A nanobody against ribonuclease P protein, mutation by mutation

The target is the protein component of ribonuclease P from Candidatus Falkowbacteria, part of the enzyme that trims precursor transfer RNAs.

Target sequence: MLPKENRITKKNEFDAFFGKEFKRAGGYSVSSKNFVIKSIMKKDGKSRIGFIINTKVDKRASVRNKIKRQVREVFHMNLNNLKKTVEILVVIQKGAKSLDFGQIEEEIVDLLKKMQLL

The site is a mostly helical surface where charged and polar side chains mix with a few hydrophobic ones. The binder is a nanobody of 121 residues, numbered sequentially rather than by an antibody scheme.

Starting binder: QVQLVESGGGLVQAGGSLRLSCAASGFSISIYHAYWYRQAPGKEREWVAAITAVGLITRYADSVKGRFTISRDNAKNTVYLQMNSLKPEDTAVYYCNVRDNRSPDPNSKYWGQGTQVTVSA

The predicted pose of the binder on its target:
């Protein structure tokens, strides 16, 4: 499981990925059909990843939590390969519901390479 | 020449076991994450298991958890899939795949040709 020190959990930390704060931080965003990934570079510390999944993806919390766990596991497997220390937000879109783990990892890794993070 | 070759497939009775091997030649597997996929007739390829290059982290599809074990021996340049308590629904061609997720080359992954696993009732 992705270690707690590598997770974004506080609401105010998620707010950094939106609006004028994101632009000021030099934030960068890429997207695919099923995911939006946003990044902010850090000077020091450990990389951290936060995850957002809207109830419109599925109303059932158990389904949303399963998808979120699969995405989090992708980052755990690739954490030591990140080229830079970053804060990352992953926004999970409705289509992710139909993907298996291998498909989720392939799509996310392709996005991270596009961001020059892998 | 770069190549992945799967072996160890065959016909087995339900409840039986098989051990698949995926031997790499022409390159070192040690920096690659490794994966097993399978494809049954008329179905899309599905992911089965994954192991990181170092081998510390493994992941499994829900349908095989507790029955299948992925492992690697980097000194032998080989990845394994131990399949226990086999069921007829495990019948498929099993493919080995390796990926260098650190490489910017979009073709930094290799696939084997597959090995048939048939589980009879």
């Amino acid at each position: 499981m992705l270690p707690k020190e590598n997770r974004i959990t506080k609401k105010n930390e998620f707010d950094a990925f939106f609006g004028k704060e994101f632009k000021r931080a030099g934030g960068y965003s890429v997207s695919s059909k099923n995911f939006v990934i946003k990044s902010i570079m850090k000077k020091d510390g450990k990389s951290r990843i936060g995850f957002i999944i809207n109830t419109k993806v599925d109303k059932r919390a158990s389904v949303r939590n399963k998808i979120k766990r699969q995405v989090r596991e992708v980052f755990h497997m690739n954490l030591n390969n990140l080229k830079k220390t970053v804060e990352i937000l992953v926004v999970i879109q409705k289509g992710a519901k139909s993907l298996d783990f291998g498909q989720i990892e392939e799509e996310i890794v392709d996005l991270l390479k596009k961001m020059q993070l892998l | 020449q770069v190549q992945l070759v799967e072996s160890g497939g065959g016909l087995v009775q339900a409840g039986g076991s098989l051990r698949l091997s995926c031997a790499a030649s022409g390159f070192s597997i040690s920096i690659y994450h490794a994966y097993w996929y399978r494809q049954a007739p008329g179905k899309e390829r599905e992911w089965v298991a994954a192991i990181t290059a170092v081998g510390l982290i493994t992941r499994y599809a829900d349908s095989v958890k507790g029955r299948f074990t992925i492992s690697r021996d980097n000194a032998k340049n080989t990845v394994y899939l131990q399949m226990n308590s086999l069921k007829p629904e495990d019948t498929a061609v099993y493919y080995c795949n390796v990926r260098d997720n650190r490489s910017p080359d979009p073709n930094s992954k290799y696939w084997g040709q597959g090995t048939q696993v048939t589980v009879s009732a």

All structures and binding effects here are computed predictions, not experimental findings. Each trial mutates the incumbent, the best binder so far.

How do histidine 33 to glutamine and aspartate 100 to asparagine rate as changes to the binder? Beneficial, by prediction. In CDR1, His33 lies against target Met77 and hydrogen bonds to its backbone, whereas Gln33 bonds to target Glu105. In CDR3, Asp100 only grazes target Lys113, while Asn100 bonds to it through the binder's backbone. Either neutral amide may account for the gain, and both are carried forward.

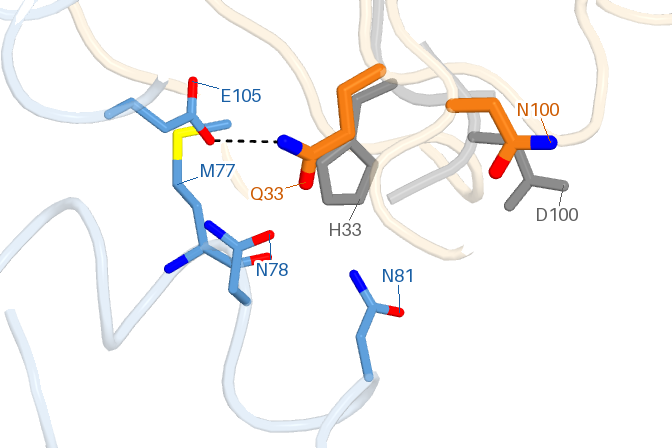
Histidine 33 to glutamine and aspartate 100 to asparagine, with old side chains gray, new ones orange, and target Met77, Asn78, Asn81 and Glu105 blue. Here and below, any dashes link polar atoms that lie close in one sampled model; the text follows the consensus of the predictions, so the two can differ.

Does the variant with alanine 50 to valine and arginine 102 to leucine lose affinity? Yes, predicted affinity falls. Position 50 in CDR2 still touches target Met77, and position 102 in CDR3 still touches target Asn81, so the contacts do not explain the loss. Leucine may be a poor partner for that polar amide.

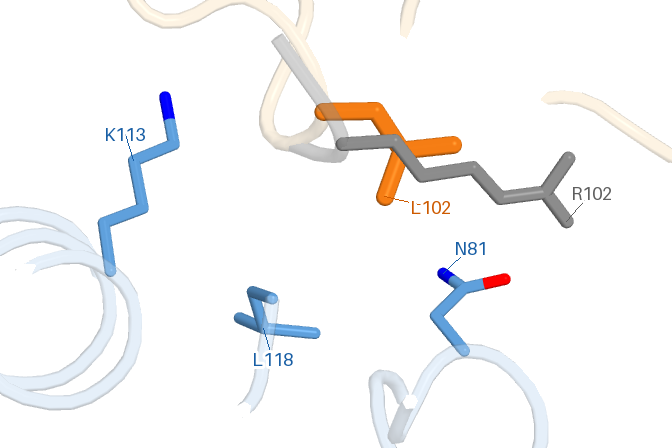
Arginine 102 to leucine, with target Asn81, Lys113 and Leu118.

Is arginine 99 to lysine with asparagine 101 to glutamate an improvement over the incumbent? No, it is a large predicted step backward. Both sit in CDR3, where Arg99 forms a salt bridge with target Glu105, and Asn101 hydrogen bonds to target Asn78 and Glu105 and rests on Val109. The variant has no reliable docking. Glutamate may repel Glu105, and lysine may replace arginine's forked tip poorly.

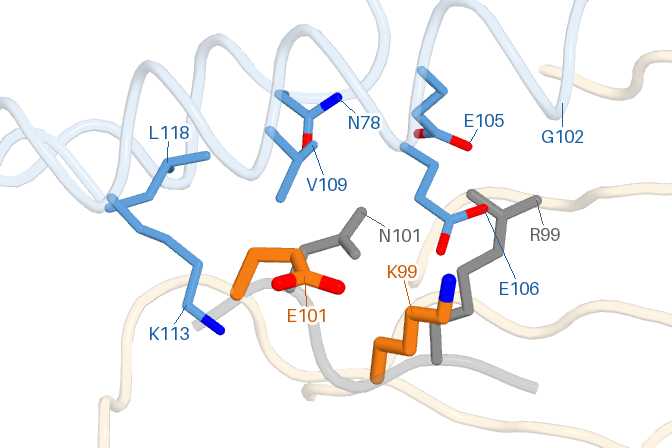
Arginine 99 to lysine and asparagine 101 to glutamate, with target residues including Asn78, Glu105 and Val109.

What do isoleucine 31 to threonine and proline 106 to isoleucine do for binding? They are predicted to help. Position 31 in CDR1 makes no lasting target contact either way. In CDR3, Pro106 makes none either, but Ile106 settles against target Lys113, whose long hydrocarbon stem can suit a nonpolar neighbour. That is a plausible cause, though not an isolated one. Both mutations join the incumbent.

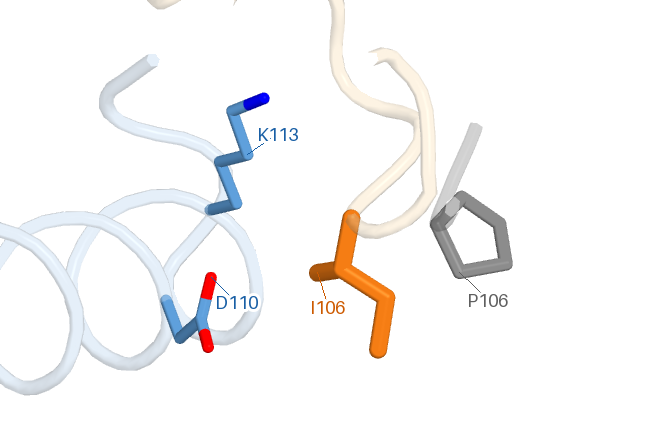
Proline 106 to isoleucine, with target Asp110 and Lys113.

Is affinity lost with isoleucine 57 to serine and arginine 59 to serine? Yes, in the model it drops. In CDR2, Ile57 covers target His76 and Met77, while Arg59 pairs with target Glu73, hydrogen bonds to His76 and touches Met77. The short serines keep contact with His76 and Glu73, including a hydrogen bond to the latter, but lose the salt bridge and both Met77 contacts.

Elsewhere, binder Trp47 and Asn100 lose backbone hydrogen bonds. New contacts, including a salt bridge from binder Asp62 to target Arg69, apparently do not compensate.

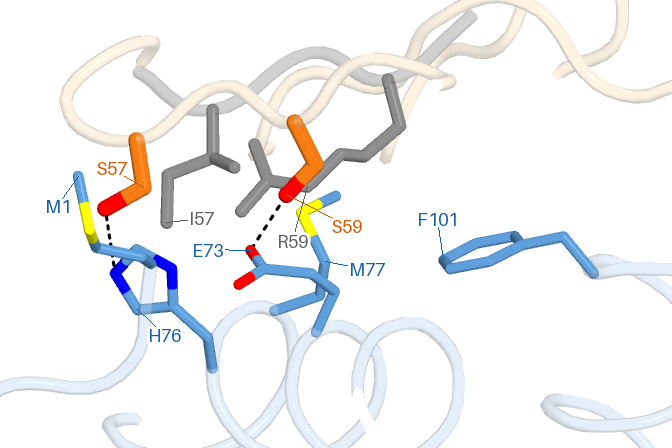
Isoleucine 57 and arginine 59 to serine, with target residues including Glu73, His76 and Met77.

Does threonine 52 to tyrosine with arginine 102 to lysine improve on the incumbent? No, predicted binding is far worse. Thr52 in CDR2 rests on target Met77, and Arg102 touches target Asn81 while hydrogen bonding with Asn80 and Lys83. No convincing complex emerges for the variant. A large ring may not fit at 52, and lysine offers fewer hydrogen bond donors than arginine.

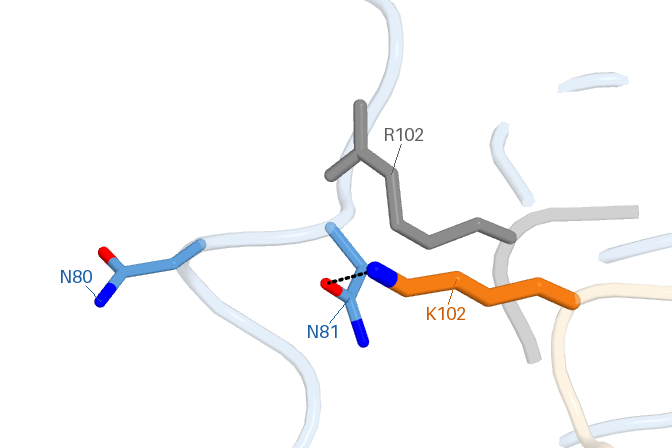
Arginine 102 to lysine, with target Asn80 and Asn81.

How do threonine 52 to valine and asparagine 101 to tryptophan rate? Harmful, the prediction says. Valine preserves the contact with target Met77. Trp101 still reaches target Glu105 and Val109 but gives up the hydrogen bond to Asn78. Binder Ile57 also leaves Met77 and binder Asn100 loses its bond to Lys113, suggesting that the bulky ring, or possibly the valine, shifts the fit.

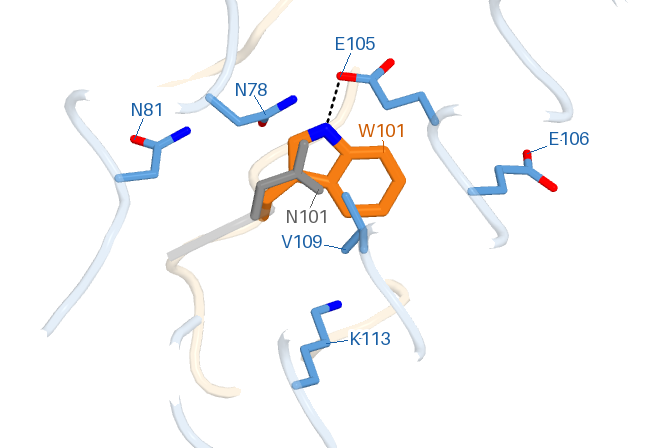
Asparagine 101 to tryptophan, with target residues including Asn78, Glu105 and Val109.

Do tyrosine 35 to tryptophan and asparagine 100 to leucine cost affinity? Yes, the predicted loss is large. Tyr35 in CDR1 lies against target Glu105 and hydrogen bonds to it, and Asn100 makes its backbone bond to target Lys113. The variant cannot be placed with confidence. Tryptophan may crowd Glu105, or leucine may alter the shape of CDR3.

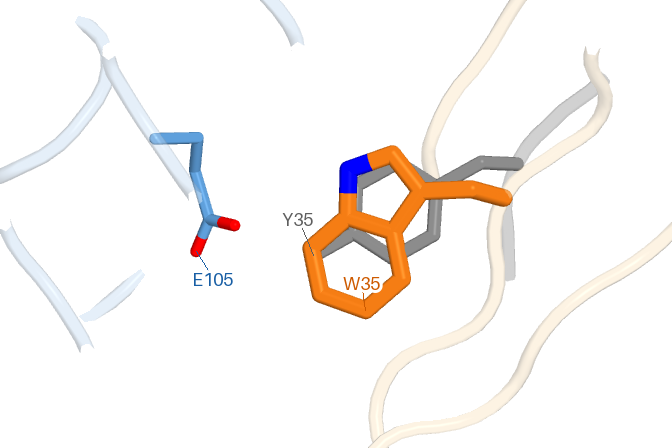
Tyrosine 35 to tryptophan, with target Glu105.

Is alanine 50 to proline with isoleucine 51 to leucine better than the incumbent? No, it is computed to be much worse. In CDR2, Ala50 touches target Met77 and Ile51 just brushes it, while the variant's placement is uncertain. Proline lacks a backbone hydrogen bond donor and may distort the strand that supports this loop.

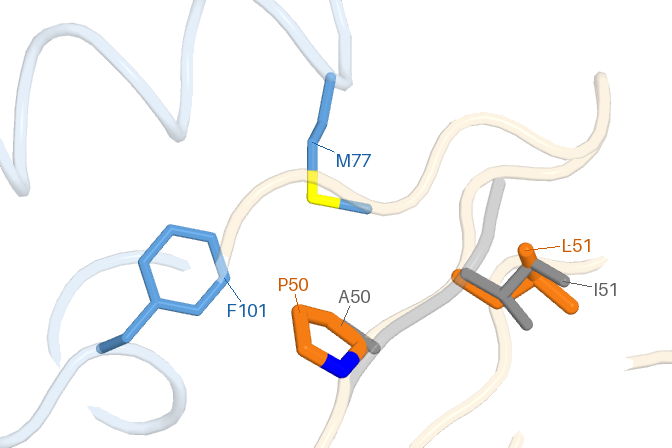
Alanine 50 to proline and isoleucine 51 to leucine, overlaid on the earlier design's pose, with target Met77 and Phe101.

What is the effect of tyrosine 35 to asparagine and valine 54 to glutamate? A large predicted benefit. Asn35 gives up the tyrosine's hydrogen bond and scarcely reaches target Glu105, and position 54 in CDR2 has no stable target contact before or after. Binder Asn101 now nestles against target Asn78, while binder Ala50 leaves Met77.

These contacts do not readily explain so large a gain. A smaller residue at 35 may let the surfaces settle together, or Glu54 may suit a positively charged target. Both mutations are kept.

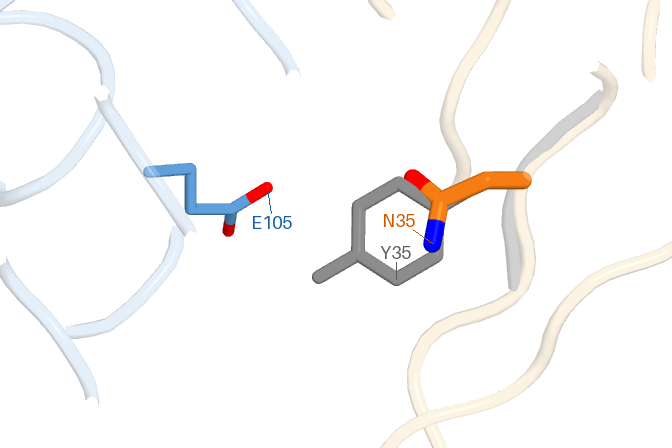
Tyrosine 35 to asparagine, with target Glu105.

Does the binder lose affinity with threonine 52 to lysine and arginine 59 to lysine? Yes, a great deal in the model. Lys52 adds a hydrogen bond to the backbone of target Met77. Lys59 keeps the salt bridge to target Glu73 but loses the bond to His76.

Binder Ile57 also leaves His76, binder Asp62 loses its salt bridge to Lys66, and binder Asn101 loses its close fit against Asn78, though binder Lys109 gains a bridge to Asp110. Keeping the charge at 59 seems insufficient to hold this pair in place.

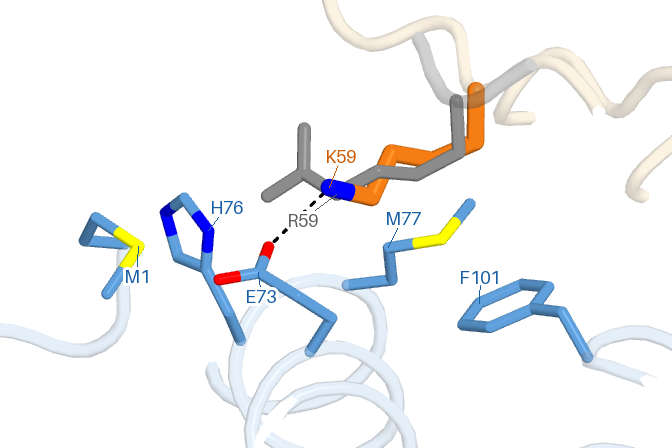
Arginine 59 to lysine, with target residues including Glu73, His76, Met77 and Phe101.

Is asparagine 101 to isoleucine with serine 108 to asparagine an advance on the incumbent? No, it is a large predicted setback. Ile101 touches target Asn81, Val109 and Leu118, but its side chain cannot hydrogen bond to Asn78. Position 108 in CDR3 loses a faint contact with target Lys113, and binder Arg99 ends up near that like charge. The added nonpolar contact seems a poor exchange for a polar anchor.

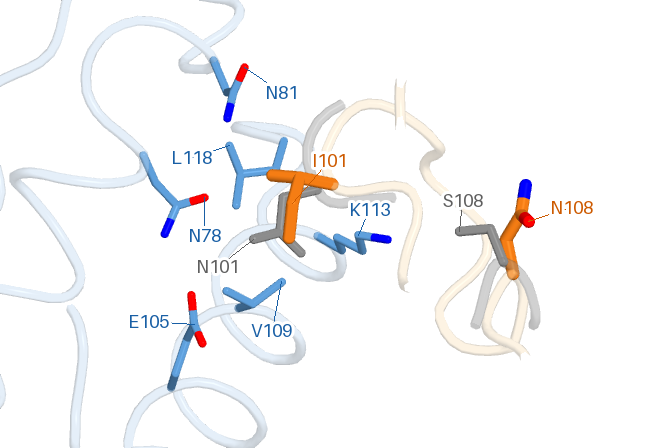
Asparagine 101 to isoleucine and serine 108 to asparagine, with target residues including Asn78, Val109, Lys113 and Leu118.

How do asparagine 100 to aspartate and arginine 102 to tryptophan rate? Very harmful, by prediction. The incumbent bonds to target Lys113 through Asn100 and to target Asn81 through Arg102, while the variant yields no dependable complex. The starting design docks with Asp100, which casts suspicion on the rigid tryptophan without proving it responsible.

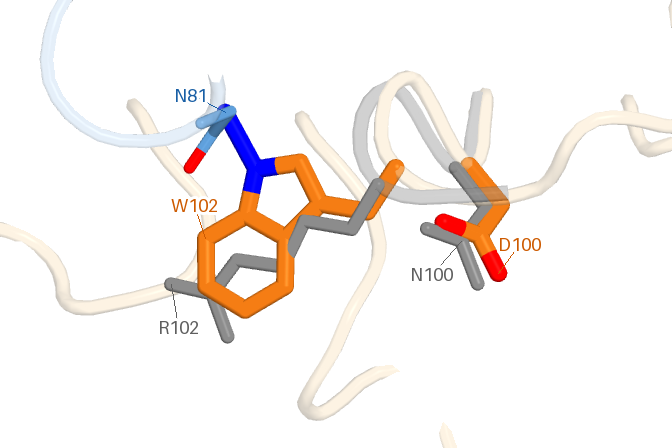
Asparagine 100 to aspartate and arginine 102 to tryptophan, with target Asn81.

Is affinity lost with asparagine 101 to arginine and arginine 102 to proline? Yes, the computed loss is severe. The original pair hydrogen bonds to target Asn78 and Asn81, and without it the docking is unresolved. Arginine may be too long for the space beside target Val109, while proline constrains the loop and cannot donate a hydrogen bond.

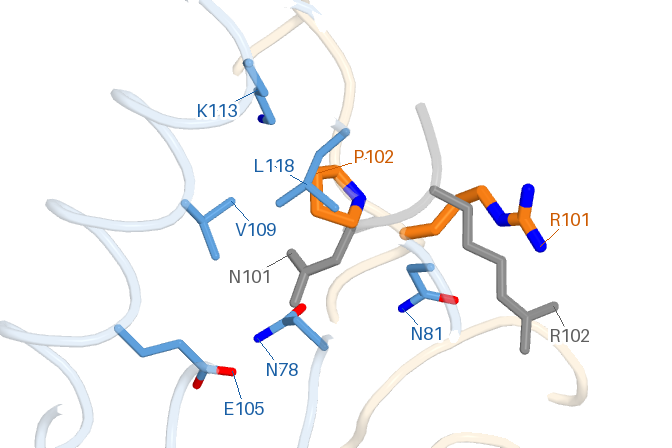
Asparagine 101 to arginine and arginine 102 to proline, with target residues including Asn78, Asn81 and Val109.

Does arginine 59 to tyrosine with asparagine 101 to arginine beat the incumbent? No, it is predicted to fall far behind. Tyrosine cannot reproduce the salt bridge to target Glu73, and Arg101 again replaces the compact amide between target Asn78 and Val109. No trustworthy arrangement is found, perhaps because two separate anchors are disturbed at once.

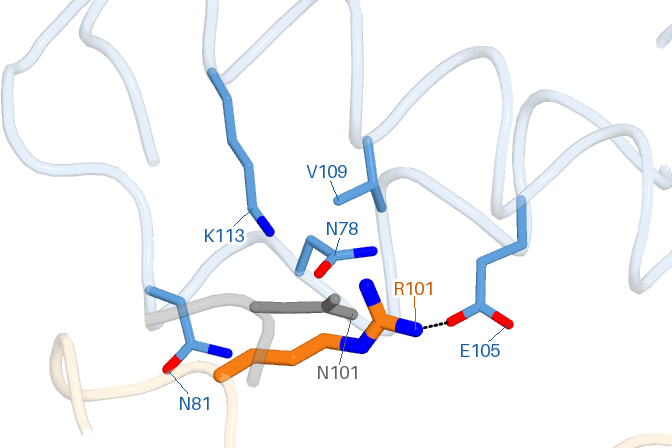
Asparagine 101 to arginine, with target residues including Asn78, Glu105 and Val109.

What do arginine 99 to glutamine and arginine 102 to lysine do to binding? They are expected to harm it greatly. Neutral glutamine cannot form Arg99's salt bridge with target Glu105, and lysine may not match Arg102's bonding to target Asn81. The variant finds no clear docking, and the blame cannot be divided.

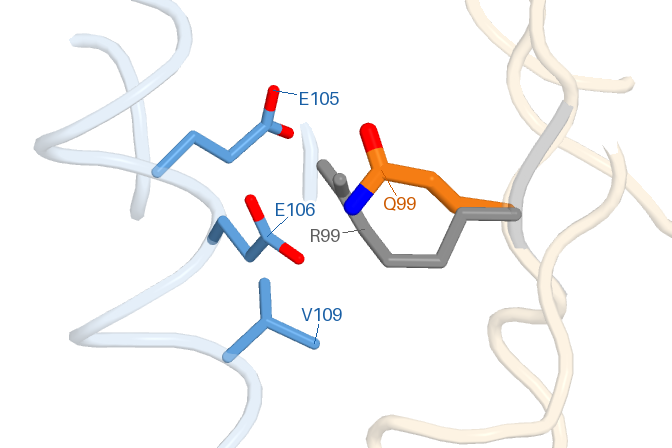
Arginine 99 to glutamine, overlaid on the earlier design's pose, with target Glu105, Glu106 and Val109.

The best design carries Thr31, Gln33, Asn35, Glu54, Asn100 and Ile106. It is predicted to bind far better than the start, with a confidently modelled interface.

Final binder: QVQLVESGGGLVQAGGSLRLSCAASGFSISTYQANWYRQAPGKEREWVAAITAEGLITRYADSVKGRFTISRDNAKNTVYLQMNSLKPEDTAVYYCNVRNNRSPDINSKYWGQGTQVTVSA

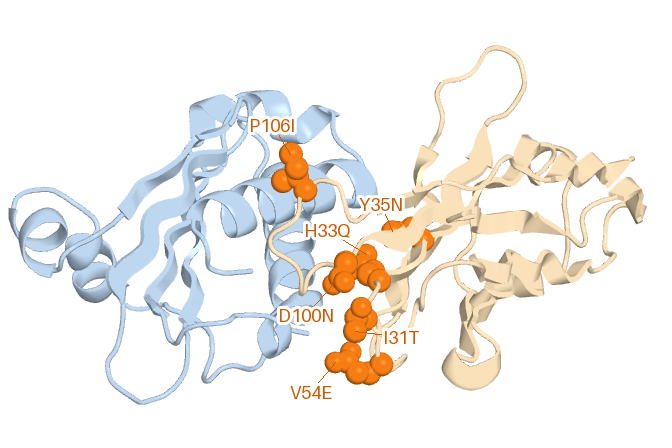
The final complex, with the target pale blue, the binder pale orange and side chains that differ from the start as orange spheres.

The predictions favor a binder that meets the target's acids with complementary partners: Arg59 at Glu73, Arg99 and Gln33 at Glu105, and Lys109 at Glu106. Around target His76 and Met77, they favor compact Thr52 and nonpolar Ile57. The binder's framework contributes Trp47 against target Phe101 and Gly102, and Asp62 opposite target Lys66.

In CDR3, they favor a small amide at 101 for target Asn78 and Val109, arginine at 102 for target Asn81, and a loop whose backbone at 100, 103 and 105 can bond to target Lys113. Asn35 and Glu54 arrive with the largest gain, while Ile106 accompanies a gain without keeping a steady contact in the final model.

Since mutations come in pairs, the warnings are provisional. The predictions argue against large rings at binder positions 35, 52, 101 and 102, proline at 50 or 102, replacing Asn101, and exchanging the arginines at 59, 99 and 102, even for lysine.